Substitutions at the interface between a nanobody and a DUF982 protein

The target is a DUF982 domain-containing protein from Hyphomicrobiales, or possibly one domain of it: MKRAIWDTPITLEDPVTGIMRTVKTVRQARSMLDRSWPAYHGSQYRRAEQICDDALKGGCDGTKARQAFIAAAVEAHFRLS

The starting binder is a nanobody (VHH): QVQLVESGGGLVQAGDSLRVSCAGSGFISRFWNTGWFRQAPGKEREFVASIDRDGLTSYADSVRGRFTISRDNAESMMYLQMNSLKPEDTAVYYCAAARHHTHNLYEEENVHYWGQGTQVTVSS

Co-folded model of the target and the binder:
Amino acid sequence: MKRAIWDTPITLEDPVTGIMRTVKTVRQARSMLDRSWPAYHGSQYRRAEQICDDALKGGCDGTKARQAFIAAAVEAHFRLS
Amino acid sequence: QVQLVESGGGLVQAGDSLRVSCAGSGFISRFWNTGWFRQAPGKEREFVASIDRDGLTSYADSVRGRFTISRDNAESMMYLQMNSLKPEDTAVYYCAAARHHTHNLYEEENVHYWGQGTQVTVSS
């Protein structure tokens, strides 16, 4: 069983605050969606919530969750590095 | 009563490394989000780094790539490893904690508990 540690961490820069966050796991991504996201929640945000939740339950592999999280971050205007 | 106590501050030269520690009385696991702020002379206190119970780390841009935050819930300790120190890193460093999982530590108003601070001085 793979814990959802991604081979390549995702580093995001908040476009308003400049705060840098490094996300290495599905659980960390889920935490960021909950606590560190803009107030507007678009369709990619909602998809990322669902896929991350499914991955944490063991329902799908973390690669889908990683890609869904990236799409949500792009929608929210985070800078990926 | 919750108390946060910093240690490990001191005087170092530019380019050196230093590790500051924060000890929490009681259960550090009660704090959802923990982190560090700093205040240089004549400046407002600013966010440095935070780590939550899930291990998600956040850093101010000014310390990116140089500072590493970590947390040891079993020992009720939080650490800030500071590498490649610069004179502009000179400040009093405060550990900080928030109880609620919905509160970020970037905003000072969300901090529920502060330490007393430890001085870090970086000479050129």

Residues are numbered sequentially along each chain, without an antibody numbering scheme. All structures and binding outcomes described here are computed predictions, not measurements.

The site comprises a target strand around Ile19 to Val23 and a helix spanning Arg27 to Arg35. The binder engages both mainly through its second complementarity-determining region (CDR2). Its Thr57 and Tyr59 form main-chain hydrogen bonds with target Thr22 and Met20, its Leu56 lies against target Val23, Gln28 and Met32, and its Asp52, Asp54 and Gly55 face the helix. Each mutant is compared with the parent sequence, meaning the best design up to that point.

Predicted affinity for the D52E/Y106K mutant goes down. In the parent sequence, Asp52 forms a hydrogen bond with target Ser31 and a salt bridge with target Arg35, while Tyr106 in CDR3 rests against target Thr17 and Ile19. The mutant cannot be placed reliably on the target. A longer acid may overshoot its partners, and lysine offers less packing surface than a ring, but the two effects cannot be separated.

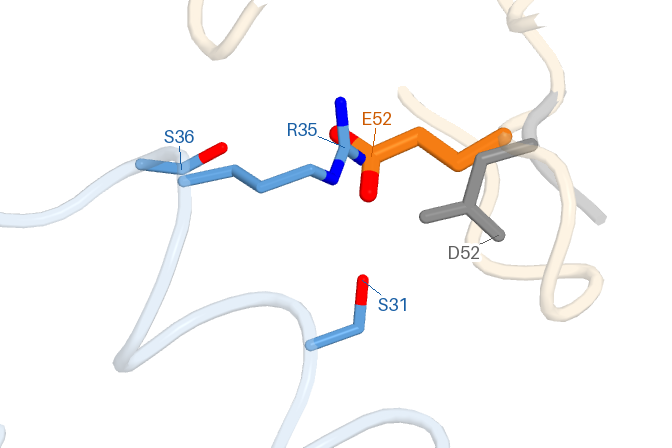
D52E laid onto the parent pose near target Ser31, Arg35 and Ser36, with the old side chain gray, the new one orange and target residues blue. Here and below, any dashes link polar atoms that lie close in one sampled model; the text goes by what most predictions agree on, which may be fewer bonds.

Adding Y59E to the binder should make binding tighter. Both tyrosine and glutamate at this CDR2 position bond to target Met20 through the main chain, an interaction that needs no particular side chain. The contacts therefore leave the gain unexplained. Y59E becomes part of the parent sequence.

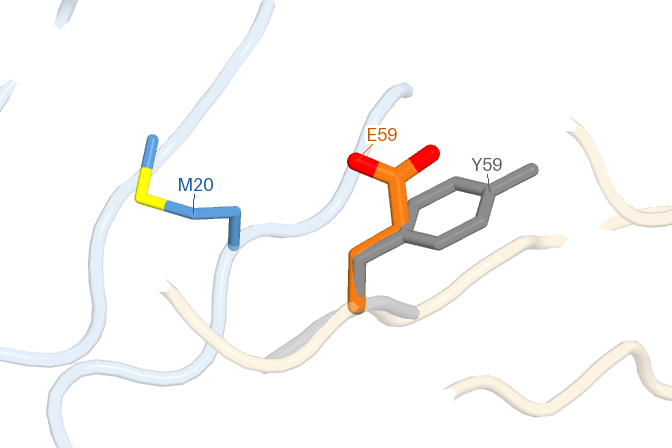
Y59E beside target Met20.

The sequence containing D52F and E59T is predicted to bind the target far more loosely. No dependable binding mode emerges for it. Phenylalanine cannot reproduce the hydrogen bond from Asp52 to target Ser31, and it brings a bulky ring to a polar stretch of helix. Threonine could in principle retain the main-chain bond to target Met20, so D52F is the likelier cause, although it is not tested alone.

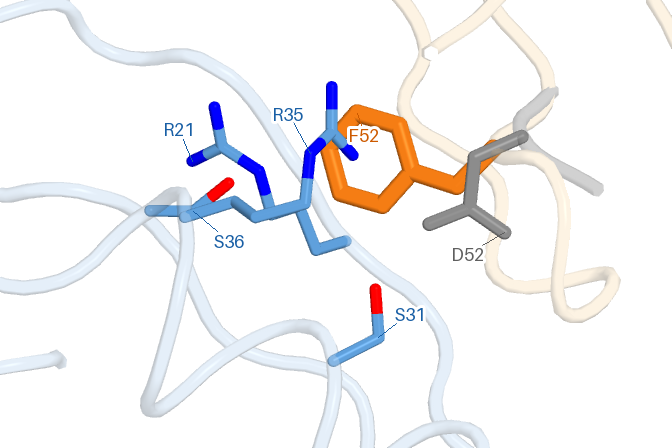
D52F laid onto the parent pose, with target Arg21, Ser31, Arg35 and Ser36.

By the model's reckoning, the T57E/H100R mutant is a stronger binder than the parent sequence. Glu57 keeps the main-chain pairing with target Thr22 and adds a salt bridge to target Lys24, just beyond the strand. Position 100 in CDR3 has no persistent contact as either histidine or arginine. The new charge pair is a plausible source of the gain, though an indirect contribution from Arg100 remains possible. Both substitutions are carried forward.

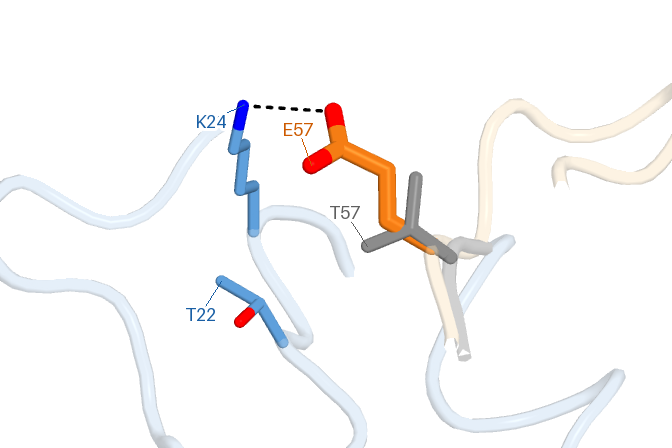
T57E with target Thr22 and Lys24.

With D54E and S58K, predicted affinity falls sharply. In the parent sequence, Asp54 fits against target Arg27 and Ser31 and makes a backbone hydrogen bond to Gln28, while Ser58 bonds to target Arg21. The mutant's position on the target is uncertain. Lysine would put a positive charge beside that arginine, and glutamate may be too long for the space against the helix.

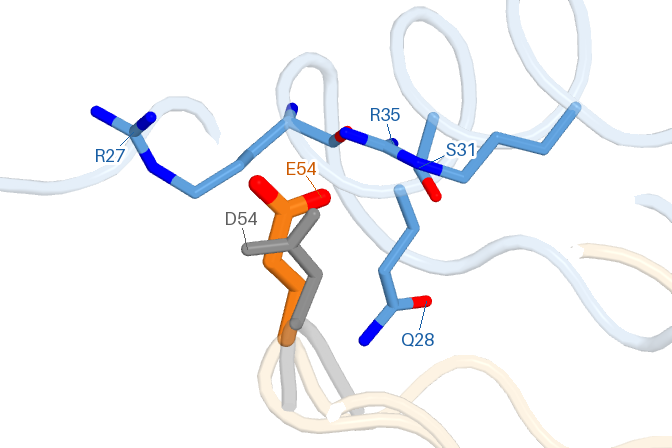
D54E laid onto the parent pose, with target Arg27, Gln28, Ser31 and Arg35.

Introducing F31D is expected to leave binding about the same. This CDR1 position makes no lasting contact with the target before or after the change, which may be why an acid can stand in for an aromatic ring. The parent sequence keeps Phe31.

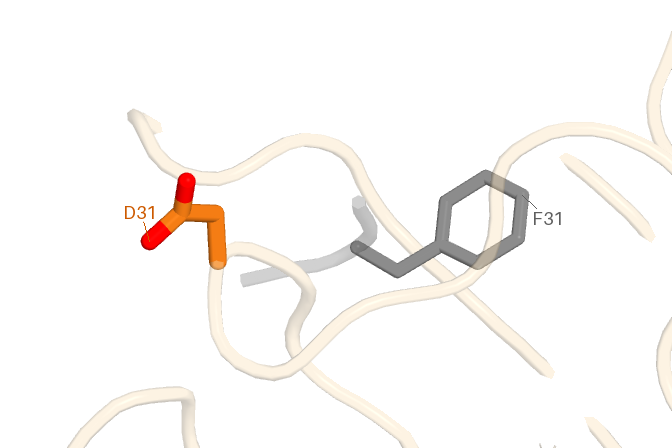
F31D, with the parent laid onto the mutant's pose and no target residue near enough to draw.

The sequence carrying G55T and H101I is modelled as binding much more loosely. Gly55 in the parent sequence makes a backbone hydrogen bond to target Gln28, whereas His101 only grazes target Arg35. The mutant finds no well-defined placement. Glycine permits tight turns and close approach, both of which a branched threonine could hinder, but a share of the loss may belong to Ile101.

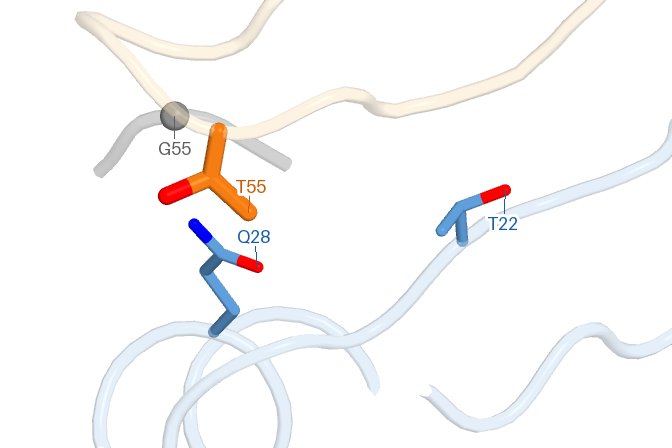
G55T laid onto the parent pose, with target Thr22 and Gln28.

The model rates the L56F/E57Y mutant a far weaker binder than the parent sequence. Leu56 ordinarily nestles between strand and helix, among target Arg21, Val23, Gln28 and Met32, and Glu57 pairs with target Thr22 and Lys24. No trustworthy arrangement is obtained for the mutant. A rigid phenyl ring may not fit where leucine does, and tyrosine lacks the charge needed for the salt bridge.

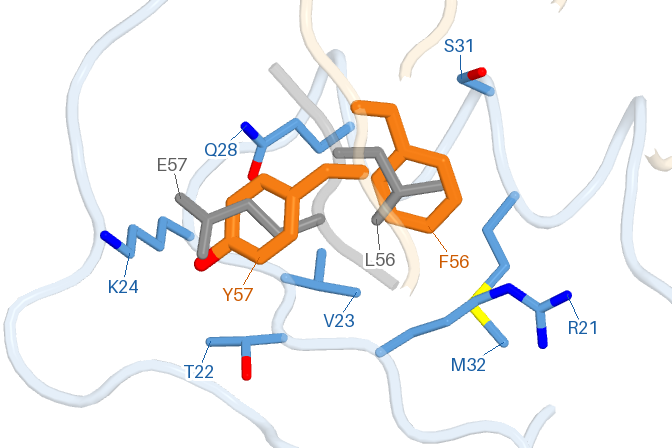
L56F and E57Y with target Arg21 to Lys24, Gln28, Ser31 and Met32.

Computed affinity for the D54Q/G55Q mutant drops steeply. Both glutamines keep backbone hydrogen bonds to target Gln28, and Gln54 still meets target Arg27, but it no longer lies against Ser31. The disturbance also spreads: binder Asp52 loses its bond to target Ser31, and binder Leu56 loses contact with target Arg21 and Met32. This suggests that larger side chains in the turn unseat the neighbouring parts of CDR2.

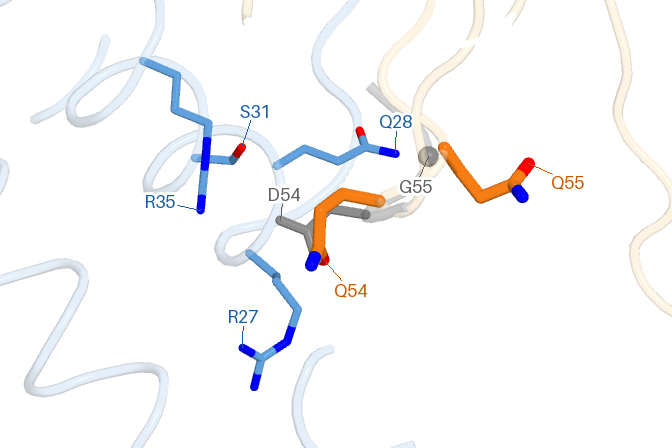
D54Q and G55Q with target Arg27, Gln28, Ser31 and Arg35.

H101G should make no appreciable difference to predicted binding. Removing the side chain ends a marginal contact between CDR3 and target Arg35, so the histidine appears to contribute little. This also strengthens the suspicion that G55T drives the loss in the G55T/H101I mutant, although glycine says little about how isoleucine fits. H101G is not retained.

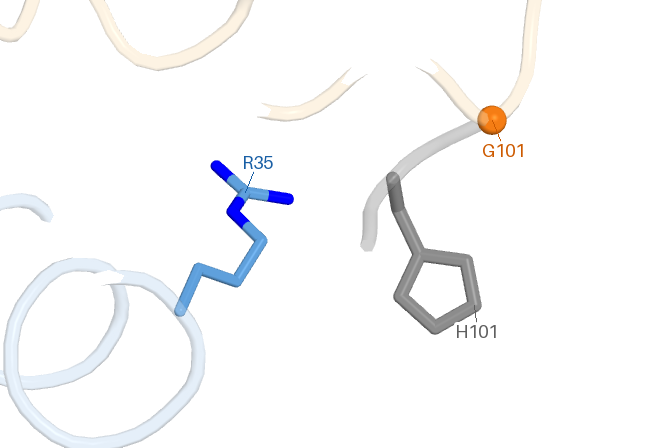
H101G beside target Arg35.

The sequence containing H101D and L105Y is predicted to bind more tightly. Asp101, like the histidine, only brushes target Arg35, and position 105 has no stable contact in either form. The differences appear elsewhere. Binder Arg53 now lies against target Arg35, binder Asp54 forms a salt bridge with it, and binder His103 bonds to the backbone of target Asp34, while binder Tyr106 loses contact with target Thr17. An extra acid near Arg35 may help organise the loops around it, or Tyr105 may reshape CDR3. Neither substitution is isolated, and both enter the parent sequence.

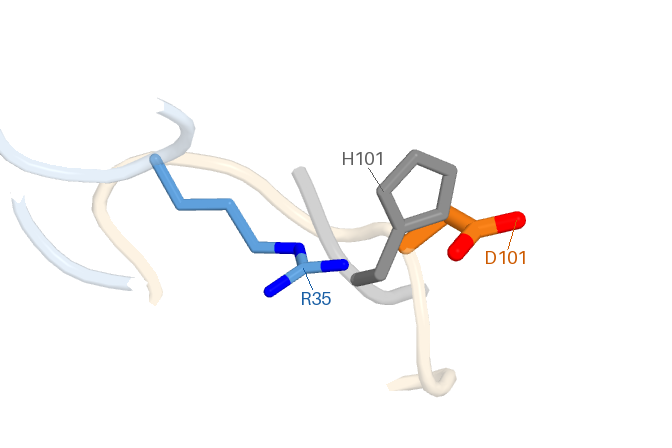
H101D beside target Arg35.

As modelled, the H103R/Y106H mutant is about as good a binder as the parent sequence. Arg103 reproduces the histidine's hydrogen bond to the backbone of target Asp34 and its packing against Arg35. The smaller ring of His106 still covers target Ile19 but no longer reaches Arg21, with no evident net cost. The parent sequence is unchanged.

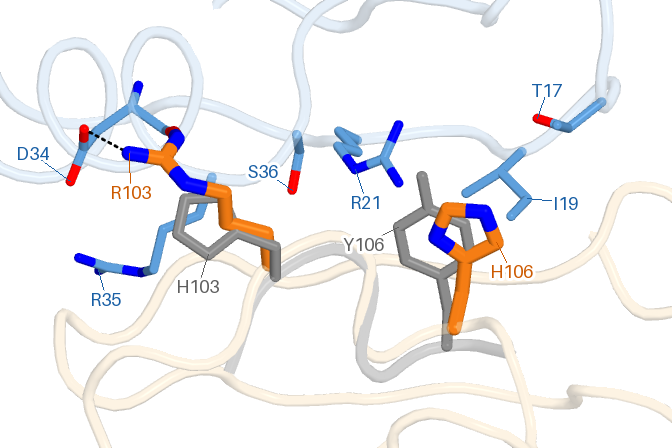
H103R and Y106H with target Thr17, Ile19, Arg21 and Asp34 to Ser36.

Predicted affinity for the F31D/N104G mutant decreases. Position 31 again has no steady partner, but the main-chain hydrogen bond between Asn104 and target Arg35 gives way to a glancing contact. Because F31D alone is neutral in an earlier parent sequence, N104G is the more probable cause. Glycine has the atoms needed for that bond, but its flexibility may let CDR3 drift from the required conformation.

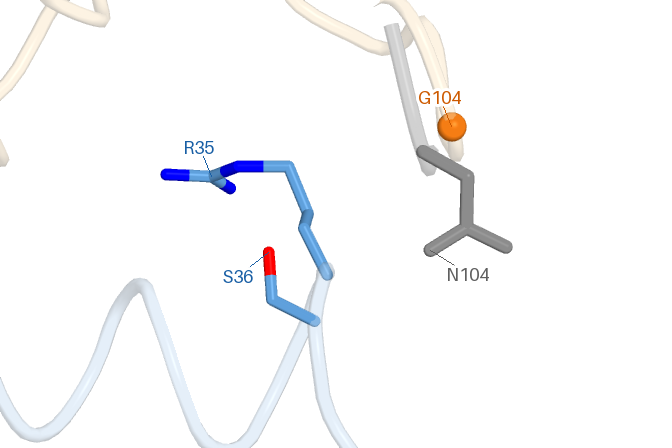
N104G with target Arg35 and Ser36.

Adding R99P and H103R is expected to leave binding much as it is. Neither arginine nor proline at CDR3 position 99 engages the target consistently. Arg103 keeps the histidine's contacts with target Asp34 and Arg35 and adds a salt bridge to Asp34. Such a bridge may repay little more than the cost of displacing water, or the proline may offset it. Neither substitution is kept.

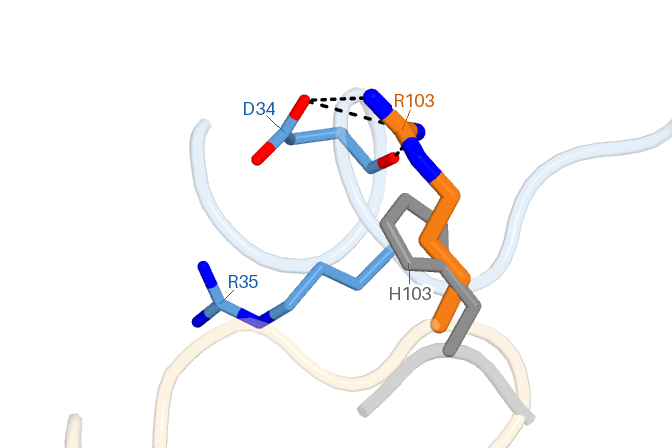
H103R with target Asp34 and Arg35.

The sequence with T102W and H103A is computed to bind more loosely. Trp102 loses the threonine's faint contact with target Arg35, and Ala103 neither bonds to target Asp34 nor rests against Arg35. In CDR2, Arg53 parts from target Arg35, and Asp54 loses a hydrogen bond to target Ser31. Since arginine is tolerated at 103, a long polar side chain there may help hold both loops at the helix, though the bulk of tryptophan could also be responsible.

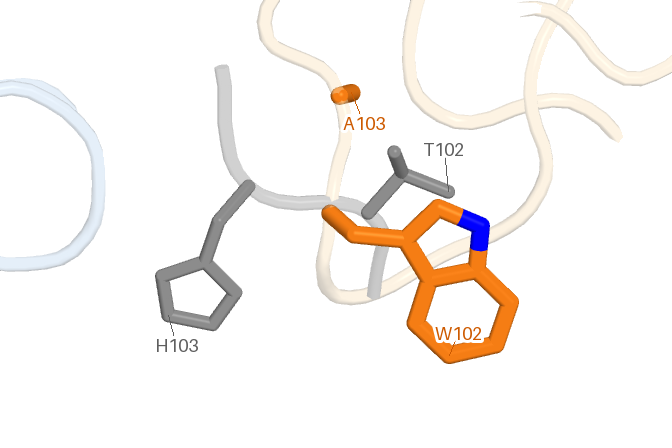
T102W and H103A, with the parent laid onto the mutant's pose and no target residue within drawing range.

By the model's estimate, the S58E/T102N mutant is a much weaker binder than the parent sequence. Ser58 lies in light contact with target Ile19, Met20 and Arg21, and Thr102 skims target Arg35. The mutant cannot be positioned with confidence. An acid might seem to suit Arg21, yet both glutamate and lysine at 58 accompany large losses. Limited room beside the strand would account for both, with the caveat that each mutant carries a second substitution.

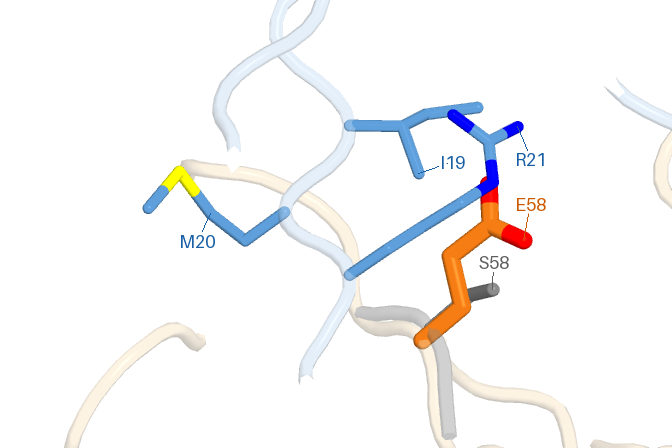
S58E laid onto the parent pose, with target Ile19, Met20 and Arg21.

Predicted affinity for the E59V mutant stays about the same. Valine preserves the main-chain bond to target Met20 but not the glutamate's packing against it. The bond from binder His103 to target Asp34 and the contact of binder Tyr106 with target Arg21 also lapse. Negative charge thus seems unnecessary at 59, and the benefit of Y59E may owe more to removing the tyrosine. Glu59 remains.

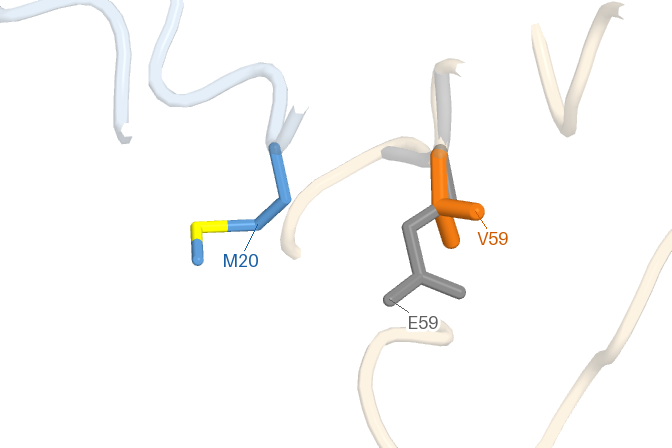
E59V beside target Met20.

Combining D54E and L56F is expected to make binding far weaker. In the parent sequence, Asp54 engages target Arg27, Gln28, Ser31 and Arg35, and Leu56 fills the space between strand and helix. The mutant has no reliable binding mode. The substitutions preserve charge and hydrophobicity respectively, which points to size and shape as the difficulty. Each also appears in another strongly disfavoured mutant, but neither is tested alone.

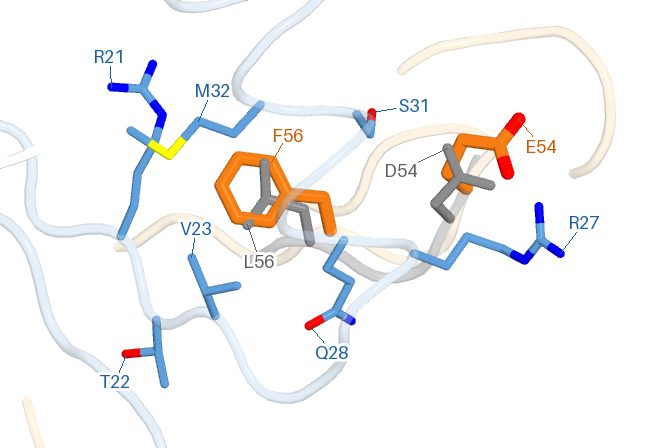
D54E and L56F with target Arg21 to Val23, Arg27, Gln28, Ser31 and Met32.

The best design overall carries T57E, Y59E, H100R, H101D and L105Y. Its interface is modelled with confidence, and it is predicted to bind far better than the starting nanobody.

Its sequence is: QVQLVESGGGLVQAGDSLRVSCAGSGFISRFWNTGWFRQAPGKEREFVASIDRDGLESEADSVRGRFTISRDNAESMMYLQMNSLKPEDTAVYYCAAARRDTHNYYEEENVHYWGQGTQVTVSS

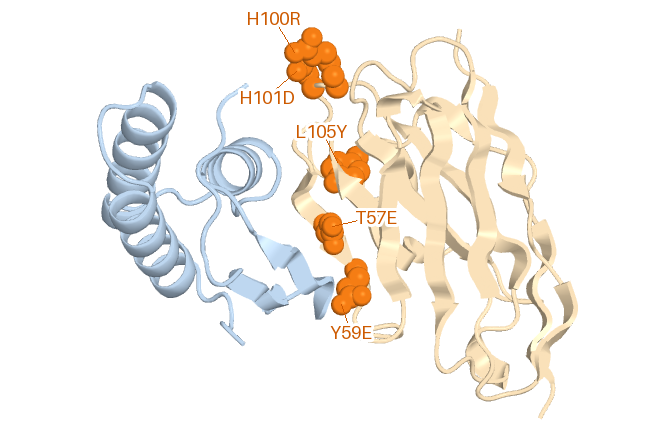
The final complex, with the target pale blue, the binder pale orange and the side chains that differ from the start as orange spheres.

Against this target, the predictions favor a binder whose CDR2 pairs with the strand and fits closely against the helix. Binder positions 57 and 59 supply main-chain bonds to target Thr22 and Met20. Glutamate at 57 also reaches target Lys24, while either glutamate or valine serves at 59. Leucine suits position 56, short acids at 52 and 54 complement target Ser31 and Arg35, and glycine at 55 and serine at 58 keep the approach compact. In the framework, Phe47 lies against target Ile19 and Arg64 meets target Glu13 and Met20, although neither is varied.

In CDR3, the predictions favor histidine or arginine at 103 and asparagine at 104 to engage target Asp34 and Arg35, a ring at 106 over target Ile19, and Asp101 with Tyr105 as a pair. They disfavor mutants that trim 103 or 104 to a minimal side chain. Above all, they argue against enlarging positions 52, 54, 55, 56 or 58, since every double mutant that does so loses predicted affinity, even when the chemistry is conserved.